# Mutational analysis of a minibinder against a Metanogen output domain-containing protein

The target is the Metanogen output domain-containing protein of *Candidatus* Lokiarchaeota archaeon.

Target sequence: MTEEILEHSEHTRKALITKNMGFNQMRNGIYWLQRIMKRFDIADEDIHTRMKEMGSNIGATFAMNYTPNSEDLSELIKELYKTTLNSKISVNQIDNRFYVEDRKCALCKYKYDDVDVPGCNITVAMIHEMLARFGYEIISSEVNESRALGNKSCIHEFQVNSNFNSEEVSHG

Starting binder sequence: MLDEEEKDLIKQYRKLVAAMEKFAEDVEKAKSREEKLEALFIYIIELEKIFSEILMNIIKYKRKKK

Predicted structure:
């Protein structure tokens, strides 16, 4: 019993350390890719597009191999961030907009003066694509704030088409 | 002695290094900006595949530890 508990605890810690190494490899690769693109005089606009395209392709691959558990969209968003990036996020819904706050995003951990496009664009595009493949119509997805740009946390926004007019309580 | 998860991470790291070396070789051989950009886009595609594998492997070993 005691020996089995200790062995299990050490195995769990090793798994967490190994997972952080995988995220470190991805983050470093993303930062180096941006530096290479800037060296090739690729404009930030095009770098942004390539980051979103990379995220979408990764998300499509993930979605083909994953069955979501949550039926509520806010809970599904939390599920996807936790499952892919081990991020414990908060979600605030206002009408058809879902605001994600991630204080410990693995891909946007550092701000570098020579990296201007936050890696969160990969994250947001990846989640966007997964949600779309799971049956949601995502109108837009954006990086509102990023730790890679010096903010305290990453704030992501997803706008979902619900065909909902707020019950016309606004009457306007 | 490396376990299965550590061996997979080293494999992914070796793929990242190989992709970078292939990219550098292609750029060195390139004779135009167009050829250099082609090398870069091939490298981007290879990185996408490798990142997808890293994410899948993280999930794989998280499930096994349940």
């Amino acid at each position: 019993m005691t020996e089995e508990i200790l062995e299990h605890s050490e195995h769990t810690r090793k798994a967490l350390i190994t997972k952080n190494m995988g995220f470190n490899q991805m983050r470093n690769g993303i930062y180096w890719l941006q530096r290479i693109m800037k060296r090739f005089d690729i404009a930030d606009e095009d770098i942004h597009t390539r980051m979103k395209e990379m995220g979408s392709n990764i998300g499509a691959t993930f979605a083909m191999n994953y069955t979501p558990n949550s039926e509520d969209l806010s809970e599904l968003i939390k599920e996807l961030y936790k499952t892919t990036l081990n991020s414990k996020i908060s979600v605030n819904q206002i009408d058809n907009r879902f605001y994600v706050e991630d204080r410990k995003c693995a891909l946007c951990k550092y701000k570098y003066d020579d990296v201007d496009v936050p890696g969160c664009n990969i994250t947001v595009a990846m989640i966007h694509e997964m949600l779309a493949r799971f049956g949601y119509e995502i109108i837009s997805s954006e990086v509102n704030e990023s730790r890679a740009l010096g903010n305290k946390s990453c704030i992501h926004e997803f706008q979902v088409n619900s065909n909902f007019n707020s019950e016309e309580v606004s009457h306007g | 002695m490396l376990d299965e998860e550590e061996k997979d991470l080293i494999k992914q790291y070796r793929k990242l290094v190989a992709a970078m070396e292939k990219f550098a070789e292609d750029v060195e051989k390139a004779k135009s900006r167009e050829e250099k950009l082609e090398a870069l886009f091939i490298y981007i595609i290879e990185l996408e595949k490798i990142f997808s594998e890293i994410l899948m492997n993280i999930i794989k070993y998280k499930r096994k530890k349940k």

All structures and binding changes described here are computed predictions, not measurements.

1. The binder mutant Y13L/R33Q is predicted to perform worse against the target than the starting design. In helix 1, L13 rests on target Q25 as the tyrosine does. In helix 2, Q33 loses the arginine's hydrogen bond to the backbone of target F40, a plausible but unproven cause of the decline.

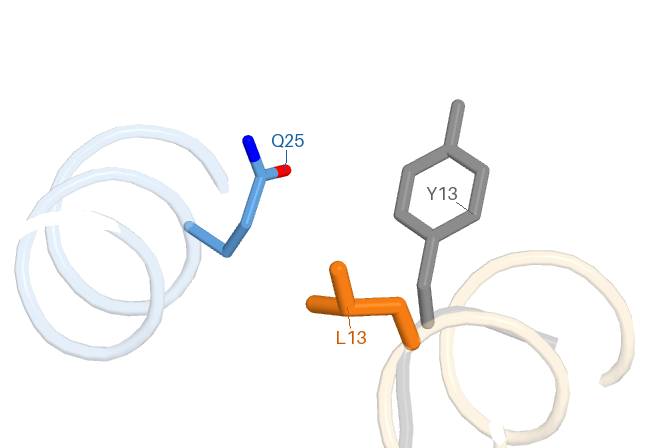
Y13L beside target Q25, with the old side chain gray, the new one orange and the target blue. The close-ups each come from a single predicted structure, whose polar contacts are dashed; a bond that most other predictions lack is treated as absent in the text.

2. For L55A/I58T, the predicted outcome is a large loss of affinity. In helix 2, L55 and I58 originally cover target M26 and F23, respectively. The smaller replacements probably strip away nonpolar contact, although the mutant cannot be placed reliably on the target.

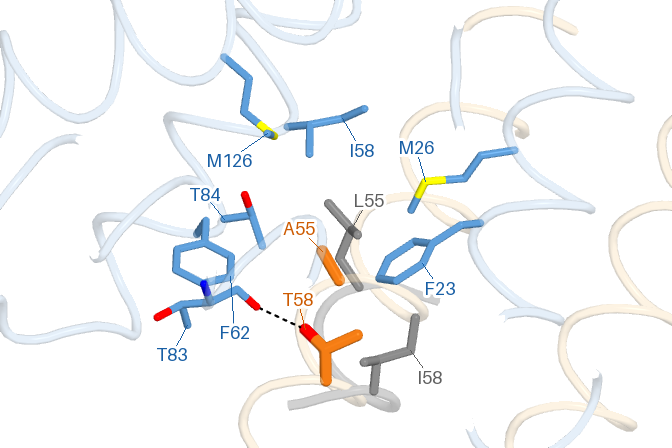
L55A and I58T among target residues including F23, M26 and F62.

3. With L40R/E48Q/M56S, the complex is expected to form far less readily. Along helix 2, L40 originally meets target M37 and F40, E48 hydrogen-bonds to target N57, and M56 lies against target F62 and N65. The mutant has no dependable binding geometry; a charge in the greasy site of L40 is one suspect.

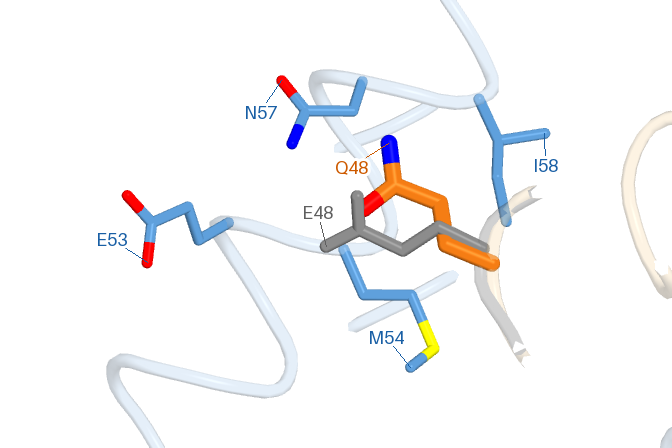
E48Q, overlaid on the earlier pose, near target M54 and N57.

4. The mutations L9G/L16A bring essentially no change in predicted binding. These helix 1 positions give up most of their contact with target T18 and Q25, while binder Y43 gains a hydrogen bond to target W32 and binder I54 reaches target Q25. The leucines may contribute little, or the new contacts may compensate. Neither mutation is kept.

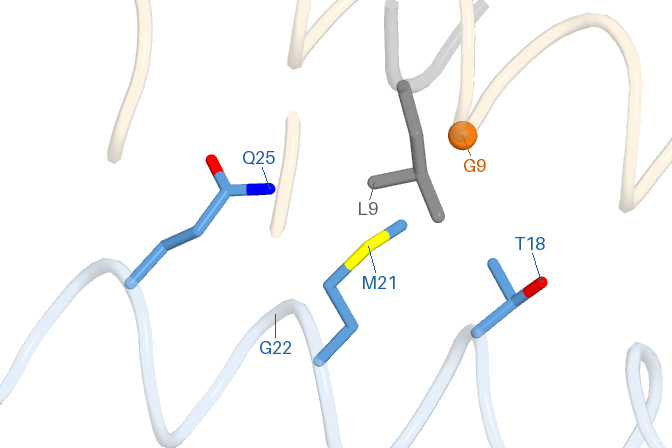
L9G near target T18, M21, G22 and Q25.

5. If the binder takes on F51W/I58Y, its engagement is predicted to be impaired. F51, in helix 2, occupies a pocket formed by target M26, G29, I30, M54 and I58, while the binder's own I58 touches target F23. Larger rings may crowd these sites, but the mutant's placement is uncertain.

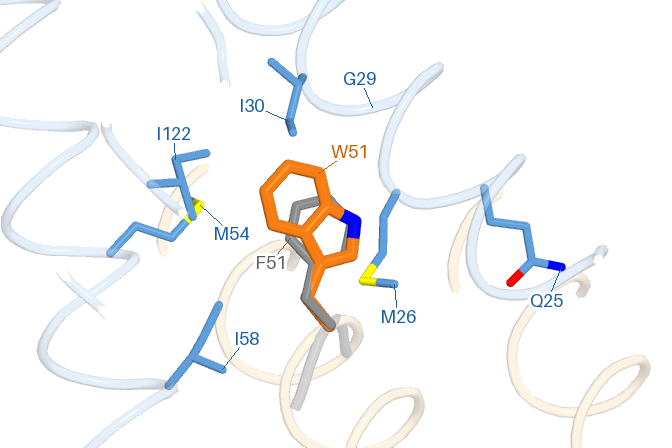
F51W among target residues including M26, G29, I30 and M54.

6. When V27Q/M56W is introduced, modelled binding is greatly weakened. V27, in helix 1, originally contacts target F40, and M56 contacts target F62 and N65. No reliable complex emerges, so a polar amide beside an aromatic ring and an oversized tryptophan both remain possible causes.

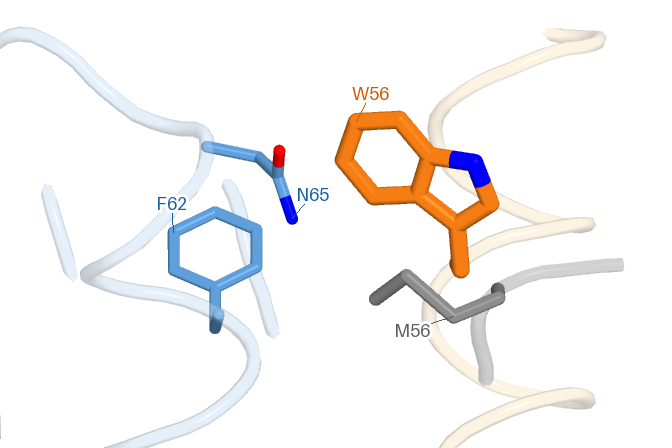
M56W beside target F62 and N65.

7. The L40R/I54V mutant is predicted to perform far worse than the starting design, and its position on the target is unresolved. Valine shortens a helix 2 side chain that touches target G22 and M26. Both mutants containing L40R fare very badly, suggesting that target M37 and F40 need a nonpolar partner, though neither isolates that mutation.

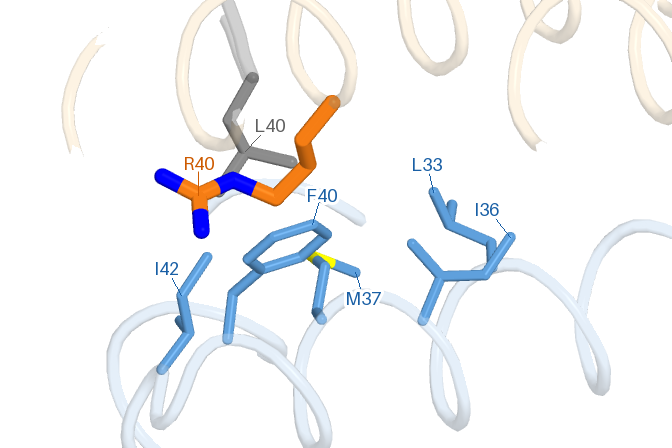
L40R among target L33, I36, M37, F40 and I42.

8. For E48T/K62R, predicted affinity is about the same. T48 loses the hydrogen bond to target N57 and only grazes that region. Near the end of helix 2, R62 hydrogen-bonds to the backbone of target K82 and T83, where lysine makes little contact. The effects may cancel, and the starting design is retained.

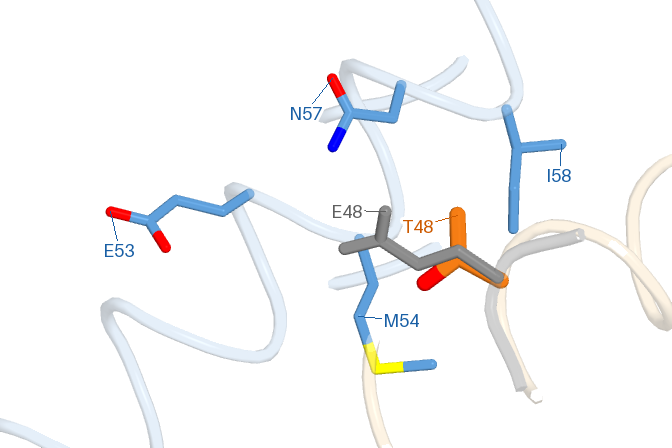
E48T near target E53, M54, N57 and I58.

9. With Y13Q/I59R, the complex is expected to form far more readily. Q13 replaces packing against target Q25 with a hydrogen bond. In helix 2, I59 touches target F62 and T83, whereas R59 lies against target F62 and Y66, aromatic rings that may suit its flat, charged tip. Either mutation could drive the gain, and both are carried forward.

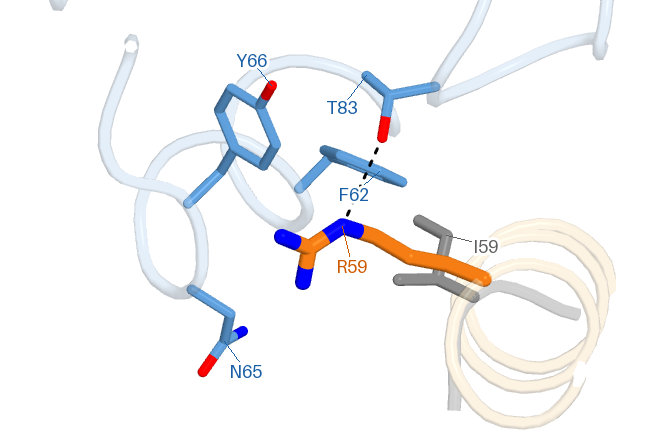
I59R with target F62, N65, Y66 and T83.

10. Adding E6P/F23L to the best design so far brings a decline in predicted binding. In helix 1, position 6 loses target T18 and position 23 loses target I36 and F40. The binder shifts, gaining some contacts elsewhere but drawing F51 away from target G29. Proline may disturb the helix, and leucine may lack the ring's reach.

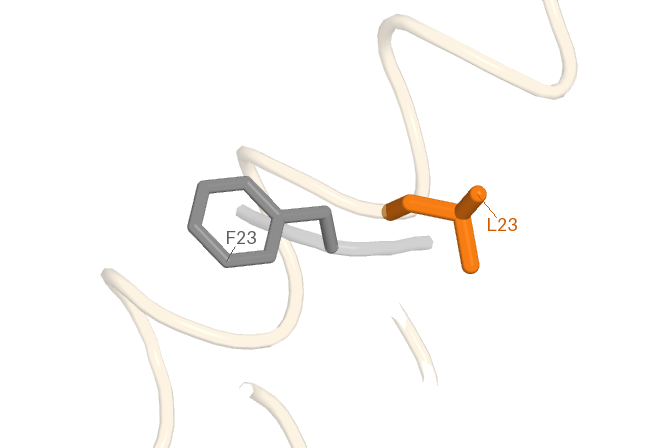
F23L, with the old binder overlaid on the new pose and no target residue near enough to draw.

11. If the binder takes on E6Y/E48M, its engagement is predicted to be severely impaired. Beforehand, E6 touches target T18 and E48 hydrogen-bonds to target N57; afterwards, no trustworthy arrangement is found. Losing that bond is tolerated in mutant 8, so the contacts do not readily explain so large a drop.

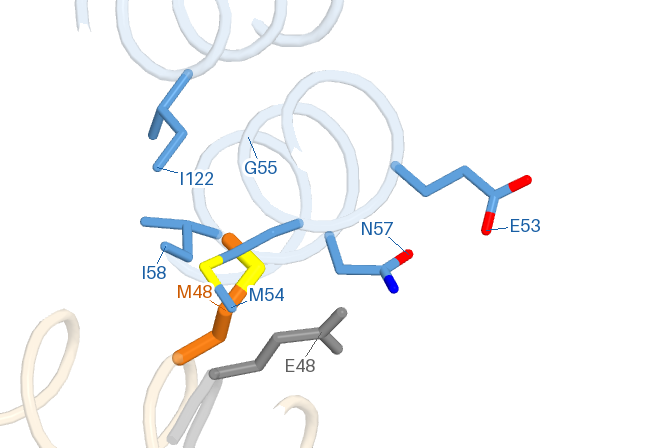
E48M, overlaid on the earlier pose, near target M54, N57 and I58.

12. When E6D/L37Y is introduced, modelled binding is weakened. The shorter D6 scarcely reaches target T18. In helix 2, Y37 replaces a marginal leucine contact with a hydrogen bond to the backbone of target F40, but binder R33 loses its own bond there. Binder F41 and S52 also leave target R50 and T61, so the losses may outweigh the new bond.

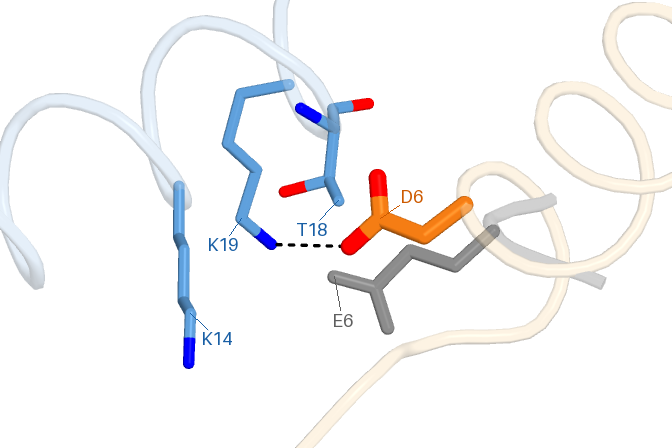
E6D near target K14, T18 and K19.

13. The L9F/I44Q mutant is predicted to perform better than the best design so far. F9 keeps the leucine's contacts and extends to target G22, where the absence of a side chain may leave room for a ring. In helix 2, Q44 still touches target L33, while adding contact with target M54 and a hydrogen bond to target R50. Their contributions cannot be separated, and both are kept.

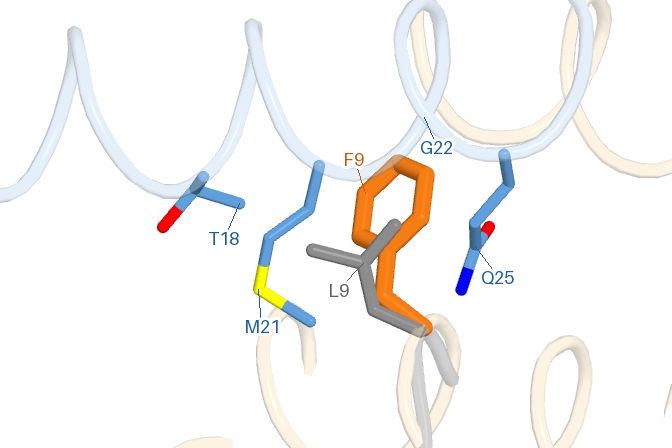
L9F with target T18, M21, G22 and Q25.

14. The mutations I54M/K62R bring a decline in predicted binding. M54 keeps target Q25 and M26 but loses target G22, and R62 moves a backbone hydrogen bond from target K82 to T83. Since K62R is tolerated in mutant 8, the flexible methionine is the likelier cause.

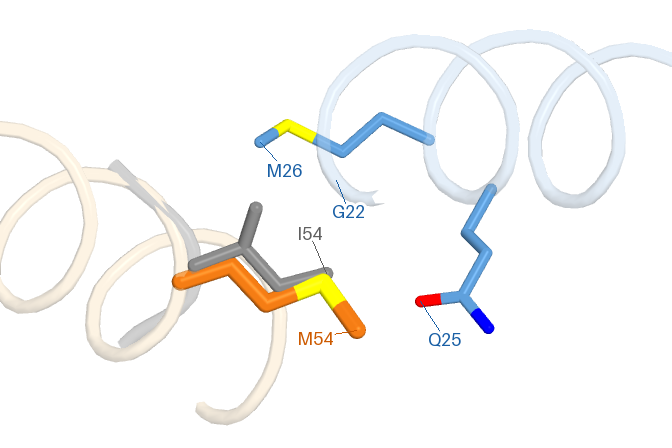
I54M beside target G22, Q25 and M26.

15. If the binder takes on V27F/M56L, its engagement is expected to be impaired. Both positions make fuller contact than before, F27 with target F40 and L56 with target F62 and N65. However, binder F23 and L40 lose their hold on target F40, suggesting that the new ring displaces useful neighbours.

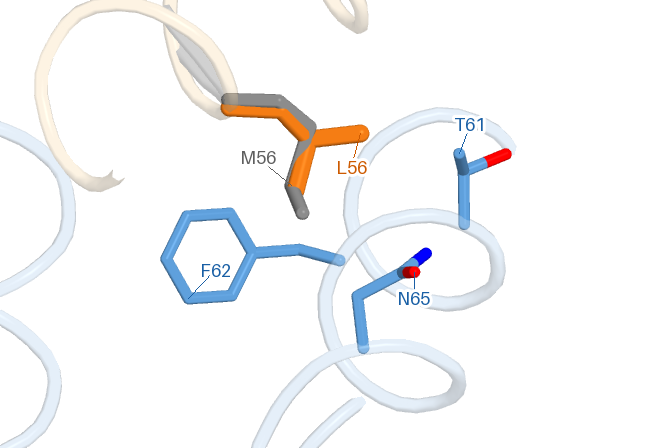
M56L near target T61, F62 and N65.

16. When E48T/I58E/K62R is introduced, modelled binding is improved. T48 trades the hydrogen bond to target N57 for packing between target M54 and I58, which may suit its methyl group. E58 keeps contact with target F23 but not G22, and R62 bonds to the backbone of target T83 and leans on target N86. All three are kept. Mutant 8 has a different background, so its neutral result does not single out I58E.

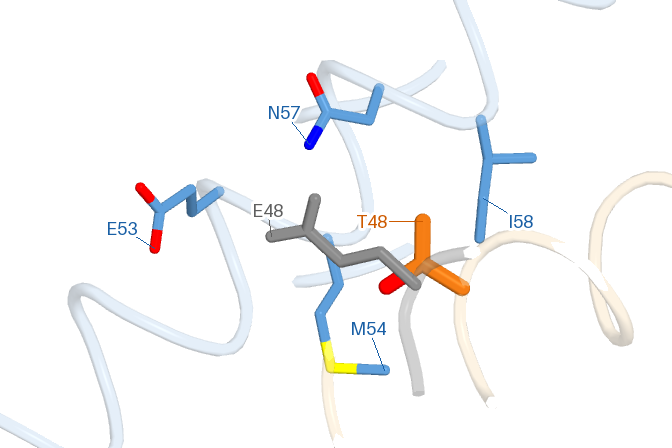
E48T with target E53, M54, N57 and I58.

17. The L16K/F51Y mutant is predicted to perform far worse than the best design so far. The binder sits differently: K16 loses the leucine's contact with target Q25, and Y51 leaves the nonpolar pocket to hydrogen-bond with that same glutamine. The pocket may reject a buried hydroxyl, though L16K could also contribute.

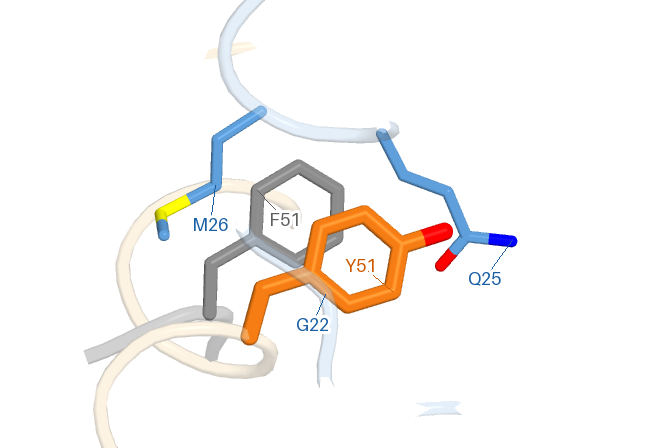
F51Y near target G22, Q25 and M26, with the old binder overlaid on the new pose.

The best design overall is mutant 16, which carries L9F, Y13Q, I44Q, E48T, I58E, I59R and K62R. Its interface is modelled with confidence, and it is predicted to bind far better than the starting design.

Final sequence: MLDEEEKDFIKQQRKLVAAMEKFAEDVEKAKSREEKLEALFIYQIELTKIFSEILMNERKYRRKKK

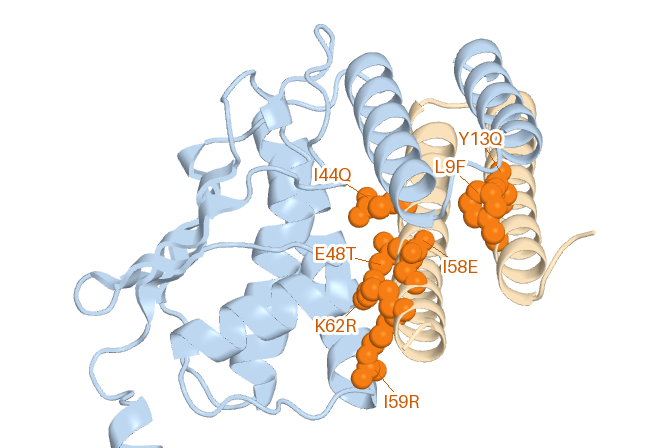
The final complex, with the target pale blue, the binder pale orange and side chains that differ from the start as orange spheres.

The predictions favor a binder with a closely fitted nonpolar core along helix 2: L40 against target M37 and F40, F51 in the pocket around target I30, I54 over target G22, and L55 against target F23 and M26. Helix 1 supports this core with aromatic rings, F9 near target M21 and G22, and F23 on target I36.

Around the core, they favor long polar side chains that can both pack and hydrogen-bond: Q13 by target Q25, Q44 by target R50, R59 against target F62 and Y66, and R62 at the backbone of target T83. A small threonine at binder position 48 and glutamate at 58 are favored in combination with R62.

They disfavor charge at binder position 40, a larger or more polar ring at 51, truncation at 55, and replacement of E6, V27, I54 or M56. Because every mutant combines mutations, these preferences for individual positions remain inferences.